# Mutating an antibody Fv against a clostridial lineage-specific thermal regulator protein

The starting Fv covered a mostly helical surface of the lineage-specific thermal regulator protein from Clostridia. There, an exposed glycine backbone lay beside a patch of tyrosine, proline and other nonpolar side chains, with charged residues at the edges. All structures here were modeled, and each outcome was a prediction drawn from them rather than a measurement.

Target sequence: MVNILTSKDSFKFRIVELILLAMLKNEDKYGYQISQEVSDLSNGYLCLKEGSMYPVLYKLMEKGYIKSRTEKIGEKRTRVYYHLEDSGREYLKETKSNYINNVKIICKIAEISKDELFSSET

Starting Fv: VH: DVKLQESGGGSVKLGGSLKLSCVVSGFTFSDYWMSWVRQTPEKRLELVAVINPDGSGTYYPDNVKGRFTISRDNAENTLYLQMSSLKSEDTALYYCARNIDDDPLLDYWGQGTSVTVSS VL: DIQLTQSPASLAVSLGQRATISCRASQSLSEDRSLYIHWYQHKPGQPPKLLIKYVMFLESGVPARFSGSGSGTDFTLNIHPVEEEDTATYYCQHAYGNRATFGGGTKLEIK

The predicted pose of the binder on its target:
């Protein structure tokens, strides 16, 4: 008998984690850029606030999945860019797999059919 | 460029009232949470009020609740702090500041306006 | 509410050396709230300036010689190498859920 209901991880944390890893997959990006691109890709539906994004970035950097660098832009301004490390690329595969499994489980529990999930109707 | 400019400070007697203003420019004011922060003569910083973008939600710490009222006029790009029943501990330099989001993490501050409460 | 105690209250550091400023919370912040620690620089005659957000993330335009770290109850701002323009008072802050608490400040002087 295993008590699987005692997970400490927030569902929201895992969603933000997947998004951040995916946004850094092909290109280094700075914080505002990530937030803006998520908004653009979701047609404004998703708003990735700093208070949701930076704690997750911190955890990913702490584990060595992401690192940062500071670049000078023009006058006396700087930007902090984030880079997905090779270990972070492997973790992205794991995170994506876990998300897919969670979606399947939720759809089974909520009796959401494949047709409902992929319907173009609201 | 983001700019915040406070005004309305001055000297006032114990129990008196004073209304501070902060005119902003360089950003879409109606999209942002805003805060008032004060610096005491001892150089301590204290959050005194927070307001949400449309003005419908406010927060105050206990030591000013019921005496201070934060408000905003989004059409005039102006933030206000109405202070009443003023006490000597309210003597401070009052800053207008912009929140990055609903937490009072403050990325832009004004120059401050001085309030002195005297007996 | 959480109280933040900064130490030292003041320090003097030679050019090019390291300045280390501590911020301690009165009680351990929960894992999900301990990352909402921020640092501000306040120079006389200027408004306060955000330096570091969420423990370790530099605000845009802040030099890389500034860094932050910490967890639980203990948080640190480091400046290395210290330059003359760094003369200021530094404040830590915890900001969560419409509430904020500031540390008492640390005055840094360059010898």
């Amino acid at each position: 008998m295993v008590n699987i209901l005692t997970s400490k991880d927030s569902f929201k944390f895992r969603i933000v984690e997947l998004i951040l890893l995916a946004m850094l997959k092909n290109e280094d990006k700075y914080g505002y850029q990530i937030s803006q691109e998520v908004s653009d890709l979701s047609n404004g539906y998703l708003c990735l606030k700093e208070g949701s994004m930076y704690p997750v970035l911190y955890k990913l950097m702490e584990k060595g999945y992401i690192k940062s660098r500071t670049e000078k832009i023009g006058e006396k301004r700087t930007r902090v860019y984030y880079h997905l490390e090779d270990s972070g690329r492997e973790y992205l595969k794991e995170t994506k797999s876990n998300y897919i499994n969670n979606v399947k489980i939720i759809c089974k529990i909520a009796e959401i059919s494949k047709d409902e999930l992929f319907s173009s109707e609201t | 460029d983001v700019k915040l400019q406070e005004s309305g400070g001055g000297s006032v007697k114990l129990g008196g009232s004073l209304k501070l203003s902060c005119v902003v420019s360089g950003f879409t004011f109606s999209d942002y949470w805003m805060s008032w922060v004060r610096q005491t003569p001892e150089k301590r910083l204290e959050l005194v009020a927070v307001i949400n973008p449309d003005g419908s939600g406010t927060y105050y710490p206990d030591n000013v609740k019921g005496r201070f009222t934060i408000s905003r006029d989004n059409a005039e790009n102006t933030l206000y702090l109405q202070m009443s029943s003023l006490k000597s501990e309210d003597t401070a330099l009052y800053y207008c500041a912009r929140n990055i989001d609903d937490d009072p993490l403050l990325d832009y501050w004004g120059q401050g306006t001085s309030v002195t409460v005297s007996s | 509410d959480i109280q933040l105690t900064q130490s030292p209250a003041s320090l003097a550091v030679s050019l090019g050396q390291r300045a280390t400023i501590s911020c301690r919370a009165s009680q351990s912040l929960s894992e999900d709230r301990s990352l909402y620690i921020h640092w501000y620089q306040h120079k006389p005659g200027q408004p306060p300036k955000l330096l570091i957000k969420y423990v370790m993330f530099l605000e845009s335009g802040v030099p890389a010689r500034f860094s932050g770290s910490g967890s639980g109850t203990d948080f640190t701002l480091n400046i290395h190498p210290v330059e003359e323009e760094d003369t200021a008072t530094y404040y830590c802050q915890h900001a969560y859920g419409n509430r904020a608490t500031f540390g008492g400040g640390t005055k840094l002087e360059i010898k």

Numbering runs sequentially along each chain. Binder residues are marked VH or VL, and unmarked residues belong to the target. Each mutant was built on and compared with the reference, the best design up to that point.

At the start, VH Asp101, VL Tyr36 and VL Tyr54 hydrogen-bonded to the backbone of target Gly51. CDR-L2 lay across the nonpolar patch, flanked by salt bridges from VL Lys53 to Glu50 and from VL Glu31 to Lys59.

## Mutant 1

VH p.Asp102Glu / VL p.Tyr54Lys was predicted to be severely damaging. The mutant could not be placed reliably on the target. VH Asp102 had only grazed Lys49, whereas VL Tyr54 had rested against target Glu50, Gly51, Tyr54 and Pro55 while making its backbone hydrogen bond. Exchanging that ring for a flexible, charged chain was the likelier cause.

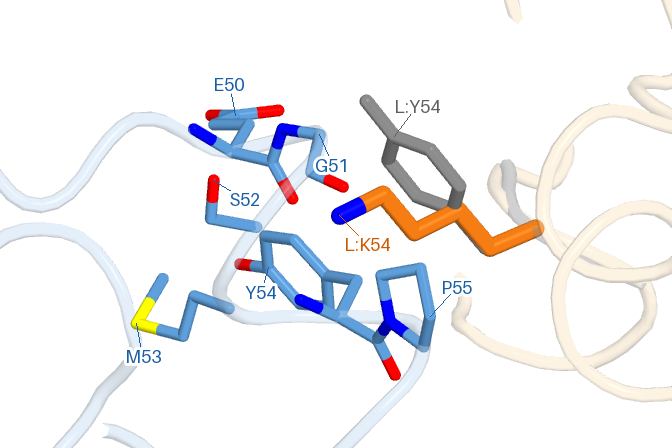
VL p.Tyr54Lys overlaid on the reference pose near target Glu50, Gly51, Tyr54 and Pro55, with the old side chain gray, the new one orange and target residues blue. Throughout, dashed lines are the polar contacts of just the one model drawn; only those that persist from model to model count as bonds in the text.

## Mutant 2

The prediction for VL p.Tyr36Arg / VL p.Phe57Met was also severely damaging, and no dependable binding mode emerged. VL Tyr36 had covered Gly51 and Pro55, while VL Phe57 had nestled among target Tyr54, Leu57, Tyr58, Met61 and Tyr82. Flat rings probably fitted these uncharged surfaces better than flexible chains, although the two effects could not be separated.

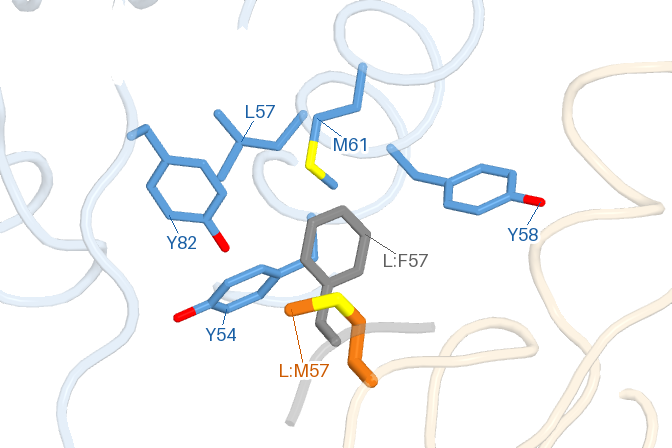
VL p.Phe57Met with target Tyr54, Leu57, Tyr58, Met61 and Tyr82.

## Mutant 3

VH p.Asp101Tyr / VL p.Tyr36Phe was predicted to be highly damaging, leaving the Fv's position uncertain. Both original side chains had hydrogen-bonded to the Gly51 backbone. Phenylalanine kept the ring but lacked the hydroxyl, and tyrosine put a bulky ring in place of a small carboxylate, so the pair plausibly disrupted that polar anchor.

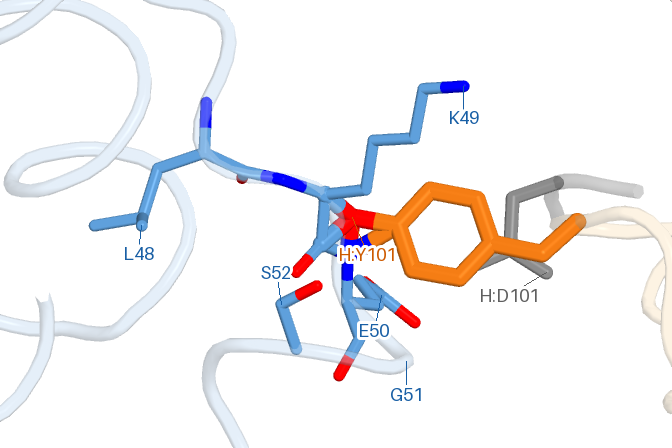
VH p.Asp101Tyr with target Lys49, Glu50 and Gly51.

## Mutant 4

A strongly damaging effect was predicted for VL p.Lys53Asp / VL p.Phe57Ala. No trustworthy complex was obtained. Judging from the reference, aspartate would have faced Glu50 with a like charge where lysine had formed a salt bridge. Alanine would also have left most of the phenylalanine's nonpolar site empty.

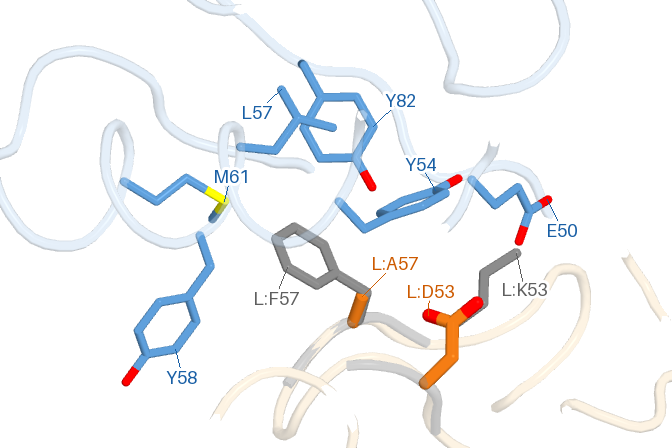
VL p.Lys53Asp / VL p.Phe57Ala overlaid on the reference pose, with target Glu50, Tyr54, Tyr58 and Met61.

## Mutant 5

VL p.Leu29Asp / VL p.Leu35Gly was predicted to be advantageous and became the reference. VL position 29 made no lasting contact before or after. VL Leu35 had leaned on Pro55, Tyr58 and Lys59, whereas glycine only brushed Tyr58.

VL Ser34 gained a hydrogen bond to Lys59, and VL Ser71 met Glu62. The VL Glu31 salt bridge was lost, along with some packing by VL Tyr36 and VL Lys53. These exchanges did not clearly explain the gain, though glycine may have let CDR-L1 settle differently.

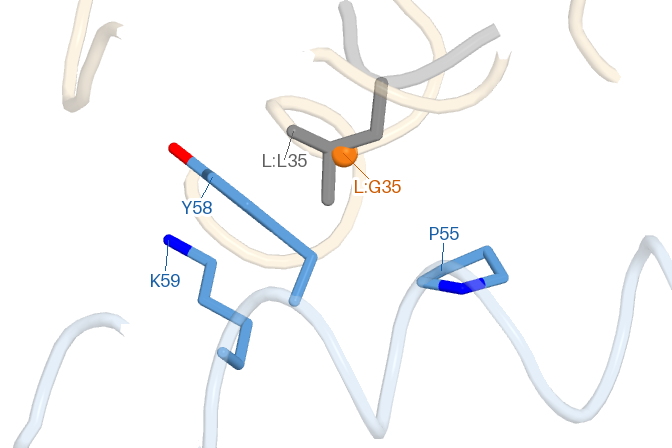
VL p.Leu35Gly with target Pro55, Tyr58 and Lys59.

## Mutant 6

Against the new reference, VH p.Ile100Phe / VL p.Phe57Tyr was predicted to be damaging. VH Phe100 lay against Glu50 as isoleucine had. VL Tyr57 gained a hydrogen bond to Tyr82 but gave up Leu57, Tyr58 and Met61, and VH Asp101 lost its bond to Gly51. New contacts elsewhere with Phe13 and Glu62 apparently did not compensate. The added hydroxyl may have drawn the ring out of its nonpolar seat.

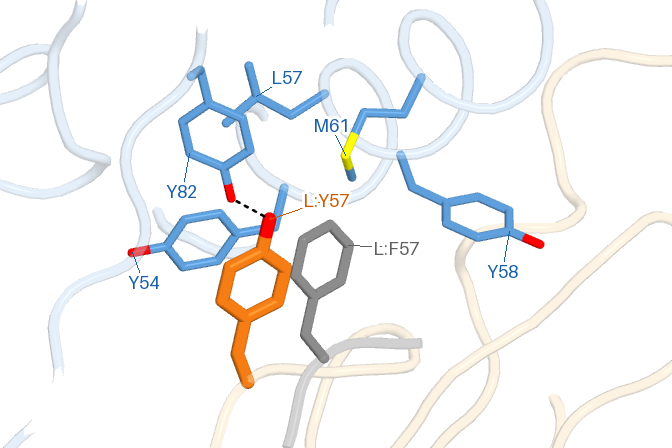
VL p.Phe57Tyr with target Tyr54, Leu57, Tyr58, Met61 and Tyr82.

## Mutant 7

VL p.Tyr36Val / VL p.Phe57Met came out as damaging in the prediction. Valine still reached Pro55 but could not hydrogen-bond to Gly51, and methionine kept only target Tyr54 among the ring's former partners. The Fv shifted, gaining links to Arg14 and Glu62 while losing others to Glu50, Tyr58 and Lys59. The smaller side chains seemed to hold the central patch less well.

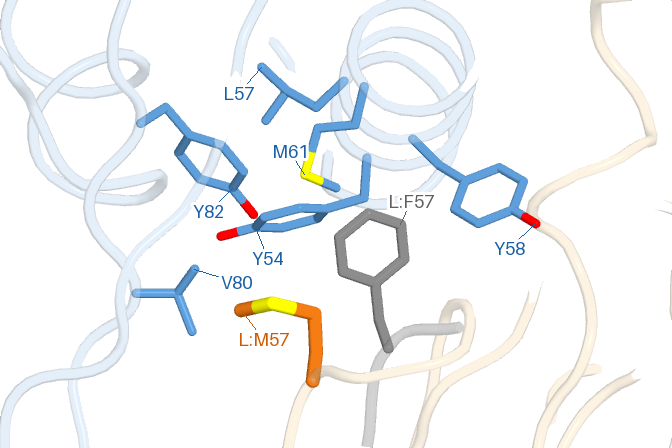
VL p.Phe57Met with target Tyr54, Tyr58, Met61, Val80 and Tyr82.

## Mutant 8

VL p.Tyr36Asn / VL p.Tyr54Asp was predicted to be severely damaging, with no convincing placement of the Fv. Each tyrosine had combined a hydrogen bond to Gly51 with packing against Pro55. Short polar replacements probably lacked the reach and surface to do both, and aspartate would have added negative charge near Glu50.

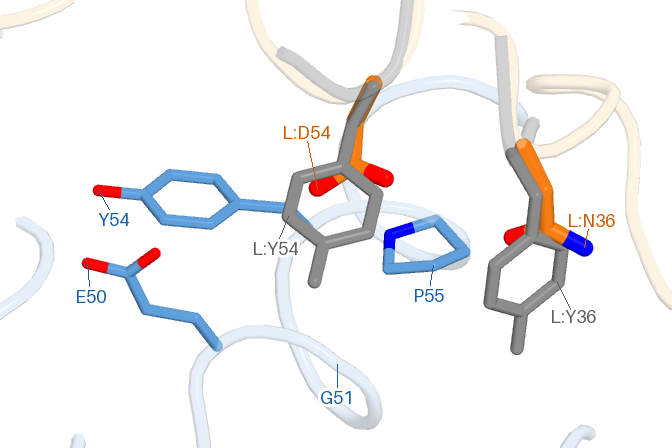
VL p.Tyr36Asn / VL p.Tyr54Asp overlaid on the reference pose, with target Glu50, Gly51, Tyr54 and Pro55.

## Mutant 9

For VL p.Tyr36Lys / VL p.Val55Pro, the predicted effect was highly damaging. The complex was too uncertain to show new contacts. Lysine removed the ring and hydroxyl that had engaged Pro55 and Gly51. VL Val55 had rested on Tyr58, and proline's restricted backbone may also have distorted CDR-L2.

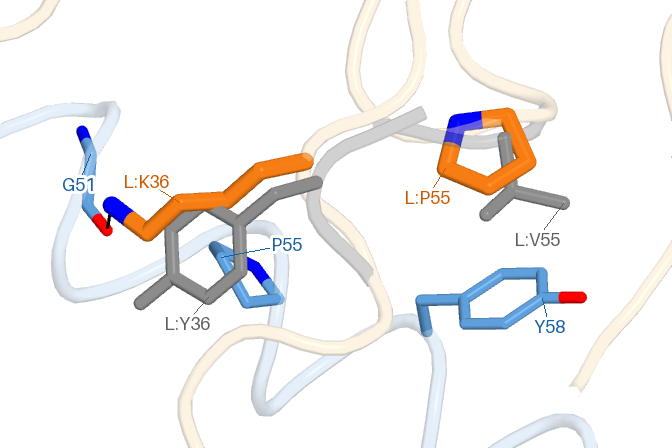
VL p.Tyr36Lys / VL p.Val55Pro with target Gly51, Pro55 and Tyr58.

## Mutant 10

VL p.Asp32Thr / VL p.Tyr54Asn was predicted to be damaging. VL Asp32 had only skimmed Asp9 and Ser10, and threonine now reached Phe13. VL Asn54 stayed against target Tyr54 and Pro55 but lost Glu50 and Gly51, including the backbone hydrogen bond. VH Ile100 and VH Asp101 also let go of that segment, which suggested that the tyrosine helped to hold neighboring contacts in place.

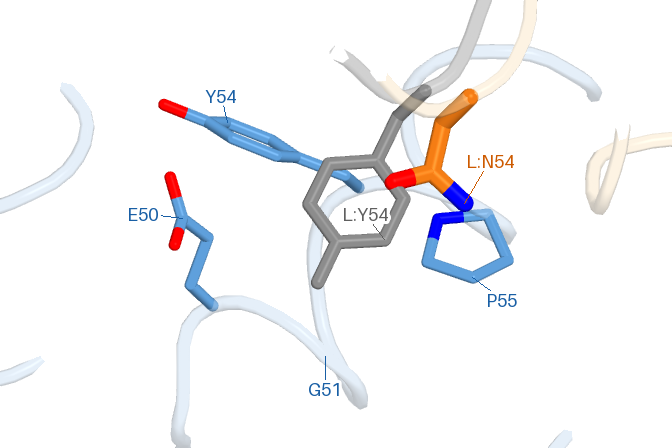
VL p.Tyr54Asn with target Glu50, Gly51, Tyr54 and Pro55.

## Mutant 11

VH p.Asp101Glu / VL p.Asp32Tyr was predicted to be advantageous, and both mutations were carried forward. The longer VH Glu101 lay along Lys49 and Glu50 and hydrogen-bonded to the backbones of Glu50 and Gly51, despite the like charge of Glu50.

VL Tyr32 turned a marginal position into a broad contact, touching Asp9, Phe13, Val56 and Lys59 and hydrogen-bonding to Arg14 and Glu17. Nearby, VL Ser30 bonded to Asp9 and VL Glu31 paired with Lys63, while VH Ile100 left Glu50. Tyrosine plausibly suited this mixed site by offering both a ring and a hydroxyl, but either mutation could have driven the gain.

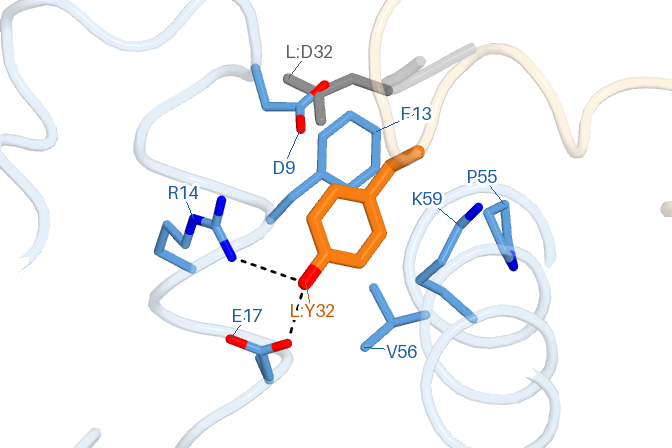
VL p.Asp32Tyr with target Asp9, Phe13, Arg14, Glu17, Val56 and Lys59.

## Mutant 12

A damaging result was predicted for VH p.Glu101Tyr / VL p.Glu31Gln. VH Tyr101 retained only the Lys49 contact and made no backbone hydrogen bonds. In the reference, VL Glu31 had formed salt bridges with Arg14 and Lys63, whereas neutral glutamine found no stable partner. VL Tyr32 also lost Phe13 and Glu17. Either carboxylate, or both, may have been needed.

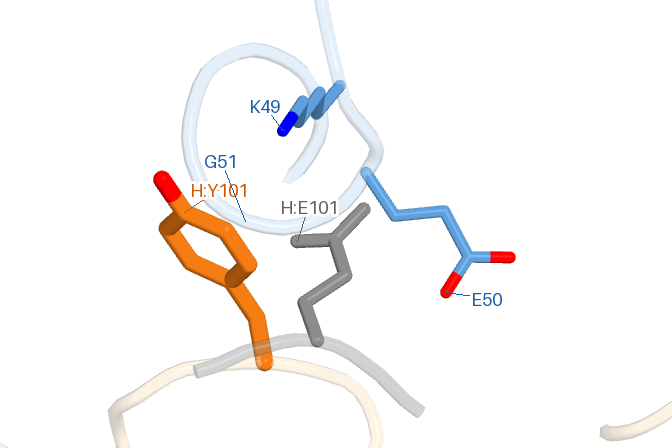
VH p.Glu101Tyr with target Lys49, Glu50 and Gly51.

## Mutant 13

VL p.Glu31Lys / VL p.Tyr36Phe was likewise predicted to be damaging. VL Lys31 made no persistent contact, as might be expected of a positive charge near Arg14, Lys59 and Lys63. VL Phe36 kept Pro55 but lost Phe13 and the Gly51 hydrogen bond. VL Tyr32 again lost contacts, hinting that it depended on the adjacent glutamate.

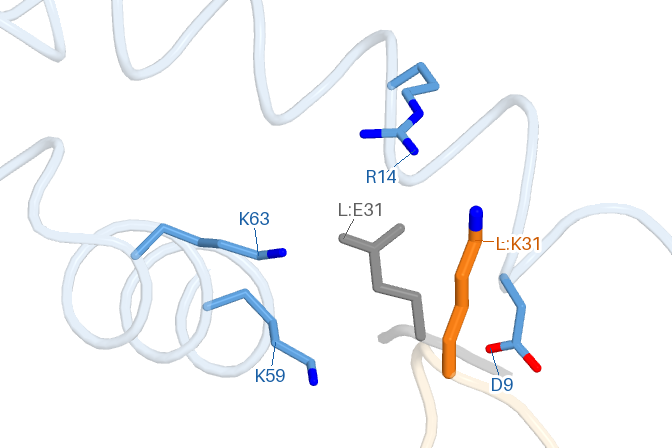
VL p.Glu31Lys with target Asp9, Arg14, Lys59 and Lys63.

## Mutant 14

VH p.Glu101Arg / VL p.Tyr54Lys was predicted to be severely damaging, and the Fv found no reliable position. Both replaced residues had bonded to the Gly51 backbone. Although positive charges might have seemed a match for Glu50, any attraction apparently failed to replace the carboxylate's hydrogen bonds and the tyrosine's close fit.

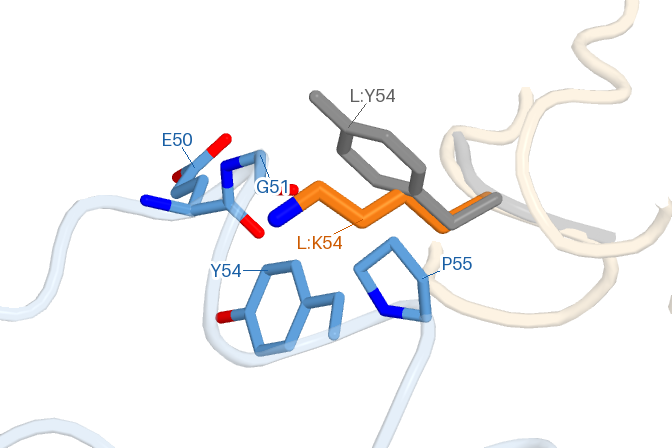
VL p.Tyr54Lys overlaid on the reference pose, with target Glu50, Gly51, Tyr54 and Pro55.

## Mutant 15

VH p.Asp31Ser / VH p.Asp102Glu, predicted to be advantageous, became the reference. Neither position held a steady contact before or after. The only addition was a hydrogen bond from the VL Gly72 backbone to Glu62, so the gain remained largely unexplained. Acceptance of VH Glu102 here did point to VL p.Tyr54Lys as the problem in mutant 1, though the backgrounds differed.

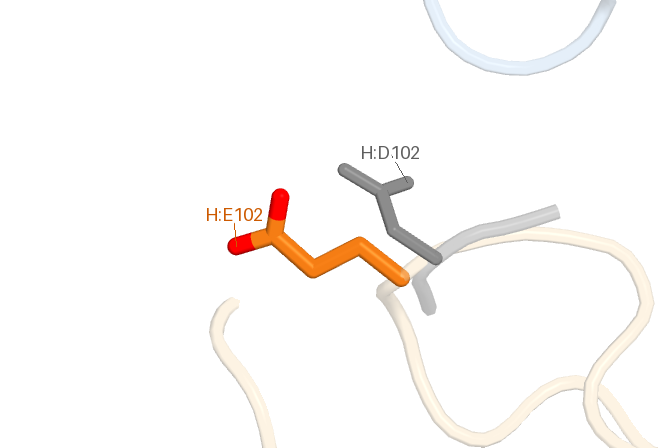
VH p.Asp102Glu, with no target residue near enough to be drawn.

## Mutant 16

An advantageous effect was predicted for VL p.Arg33Lys / VL p.Ser34Leu, and the pair was kept. Arginine had only grazed Asp9 and Phe13, whereas VL Lys33 lay against Asp9 and formed a salt bridge. VL Ser34 had by then only a faint contact with Lys59, and leucine made no lasting one.

VL Ser30 and VL Glu31 lost their hydrogen bonds to Asp9, but the glutamate also escaped that like charge, and VL Phe75 met Tyr58. Better charge pairing around Asp9 was a plausible contributor.

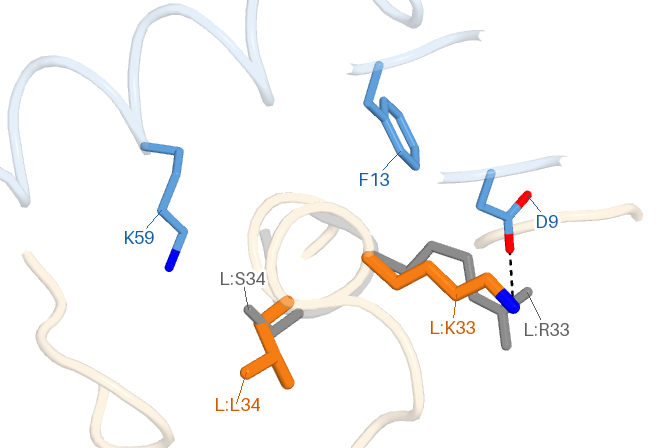
VL p.Arg33Lys / VL p.Ser34Leu with target Asp9, Phe13 and Lys59.

## Mutant 17

VL p.Tyr32Met / VL p.Leu34Phe was predicted to be severely damaging. Methionine kept none of the tyrosine's contacts with Phe13, Arg14, Glu17, Val56 and Lys59. VL Phe34 reached Phe13, but the Fv shifted, VL Glu31 lost Lys63, and VL Lys33 no longer packed against Asp9. A ring farther along the loop appeared to be no substitute for the tyrosine.

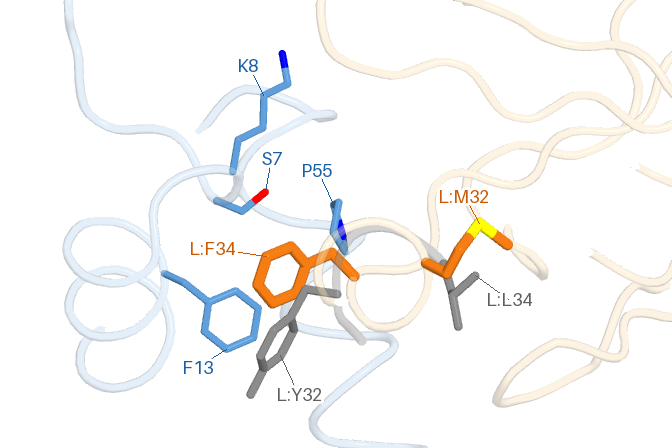
VL p.Tyr32Met / VL p.Leu34Phe, with the old binder overlaid on the new pose near target Ser7, Lys8, Phe13 and Pro55.

## The final design

Mutant 16 was the best overall and was predicted to be strongly advantageous relative to the start, with a confidently modeled interface. It carried p.Asp31Ser / p.Asp101Glu / p.Asp102Glu in VH and p.Leu29Asp / p.Asp32Tyr / p.Arg33Lys / p.Ser34Leu / p.Leu35Gly in VL.

Final Fv: VH: DVKLQESGGGSVKLGGSLKLSCVVSGFTFSSYWMSWVRQTPEKRLELVAVINPDGSGTYYPDNVKGRFTISRDNAENTLYLQMSSLKSEDTALYYCARNIEEDPLLDYWGQGTSVTVSS VL: DIQLTQSPASLAVSLGQRATISCRASQSDSEYKLGYIHWYQHKPGQPPKLLIKYVMFLESGVPARFSGSGSGTDFTLNIHPVEEEDTATYYCQHAYGNRATFGGGTKLEIK

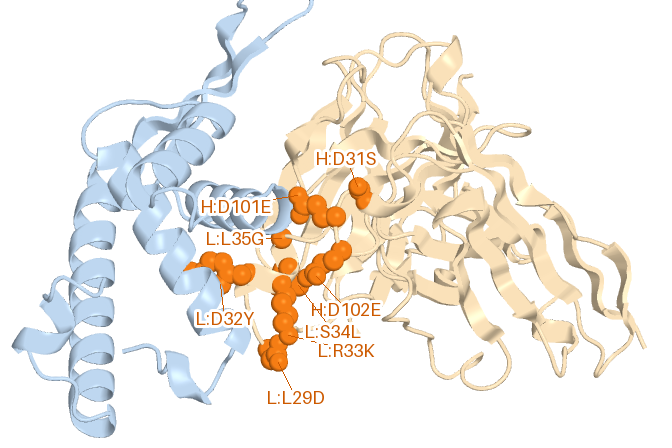
The final complex, with the target pale blue, the binder pale orange and side chains that differ from the start shown as orange spheres.

## What this target wants from a binder

Mutations always came in pairs, so preferences at single positions remained inferences. At the center, the predictions favored hydrogen bonds to the Glu50–Gly51 backbone, supplied by tyrosines at VL 36 and VL 54 and an acid, preferably glutamate, at VH 101. Beside it, they favored nonpolar cover of target Tyr54, Tyr58 and Met61 by VL Val55, VL Met56 and VL Phe57, with VL Lys53 opposite Glu50.

In CDR-L1, the favored arrangement was glutamate at VL 31 for Arg14 and Lys63, tyrosine at VL 32 for the site around Phe13, Arg14 and Glu17, and lysine at VL 33 for Asp9. Glycine sufficed at VL 35.

The predictions disfavored every mutant that replaced an established tyrosine at VL 32, 36 or 54, or the phenylalanine at VL 57, even with a similar ring. They also argued against tyrosine or arginine at VH 101, proline at VL 55, and removing or reversing the charges that complemented the target.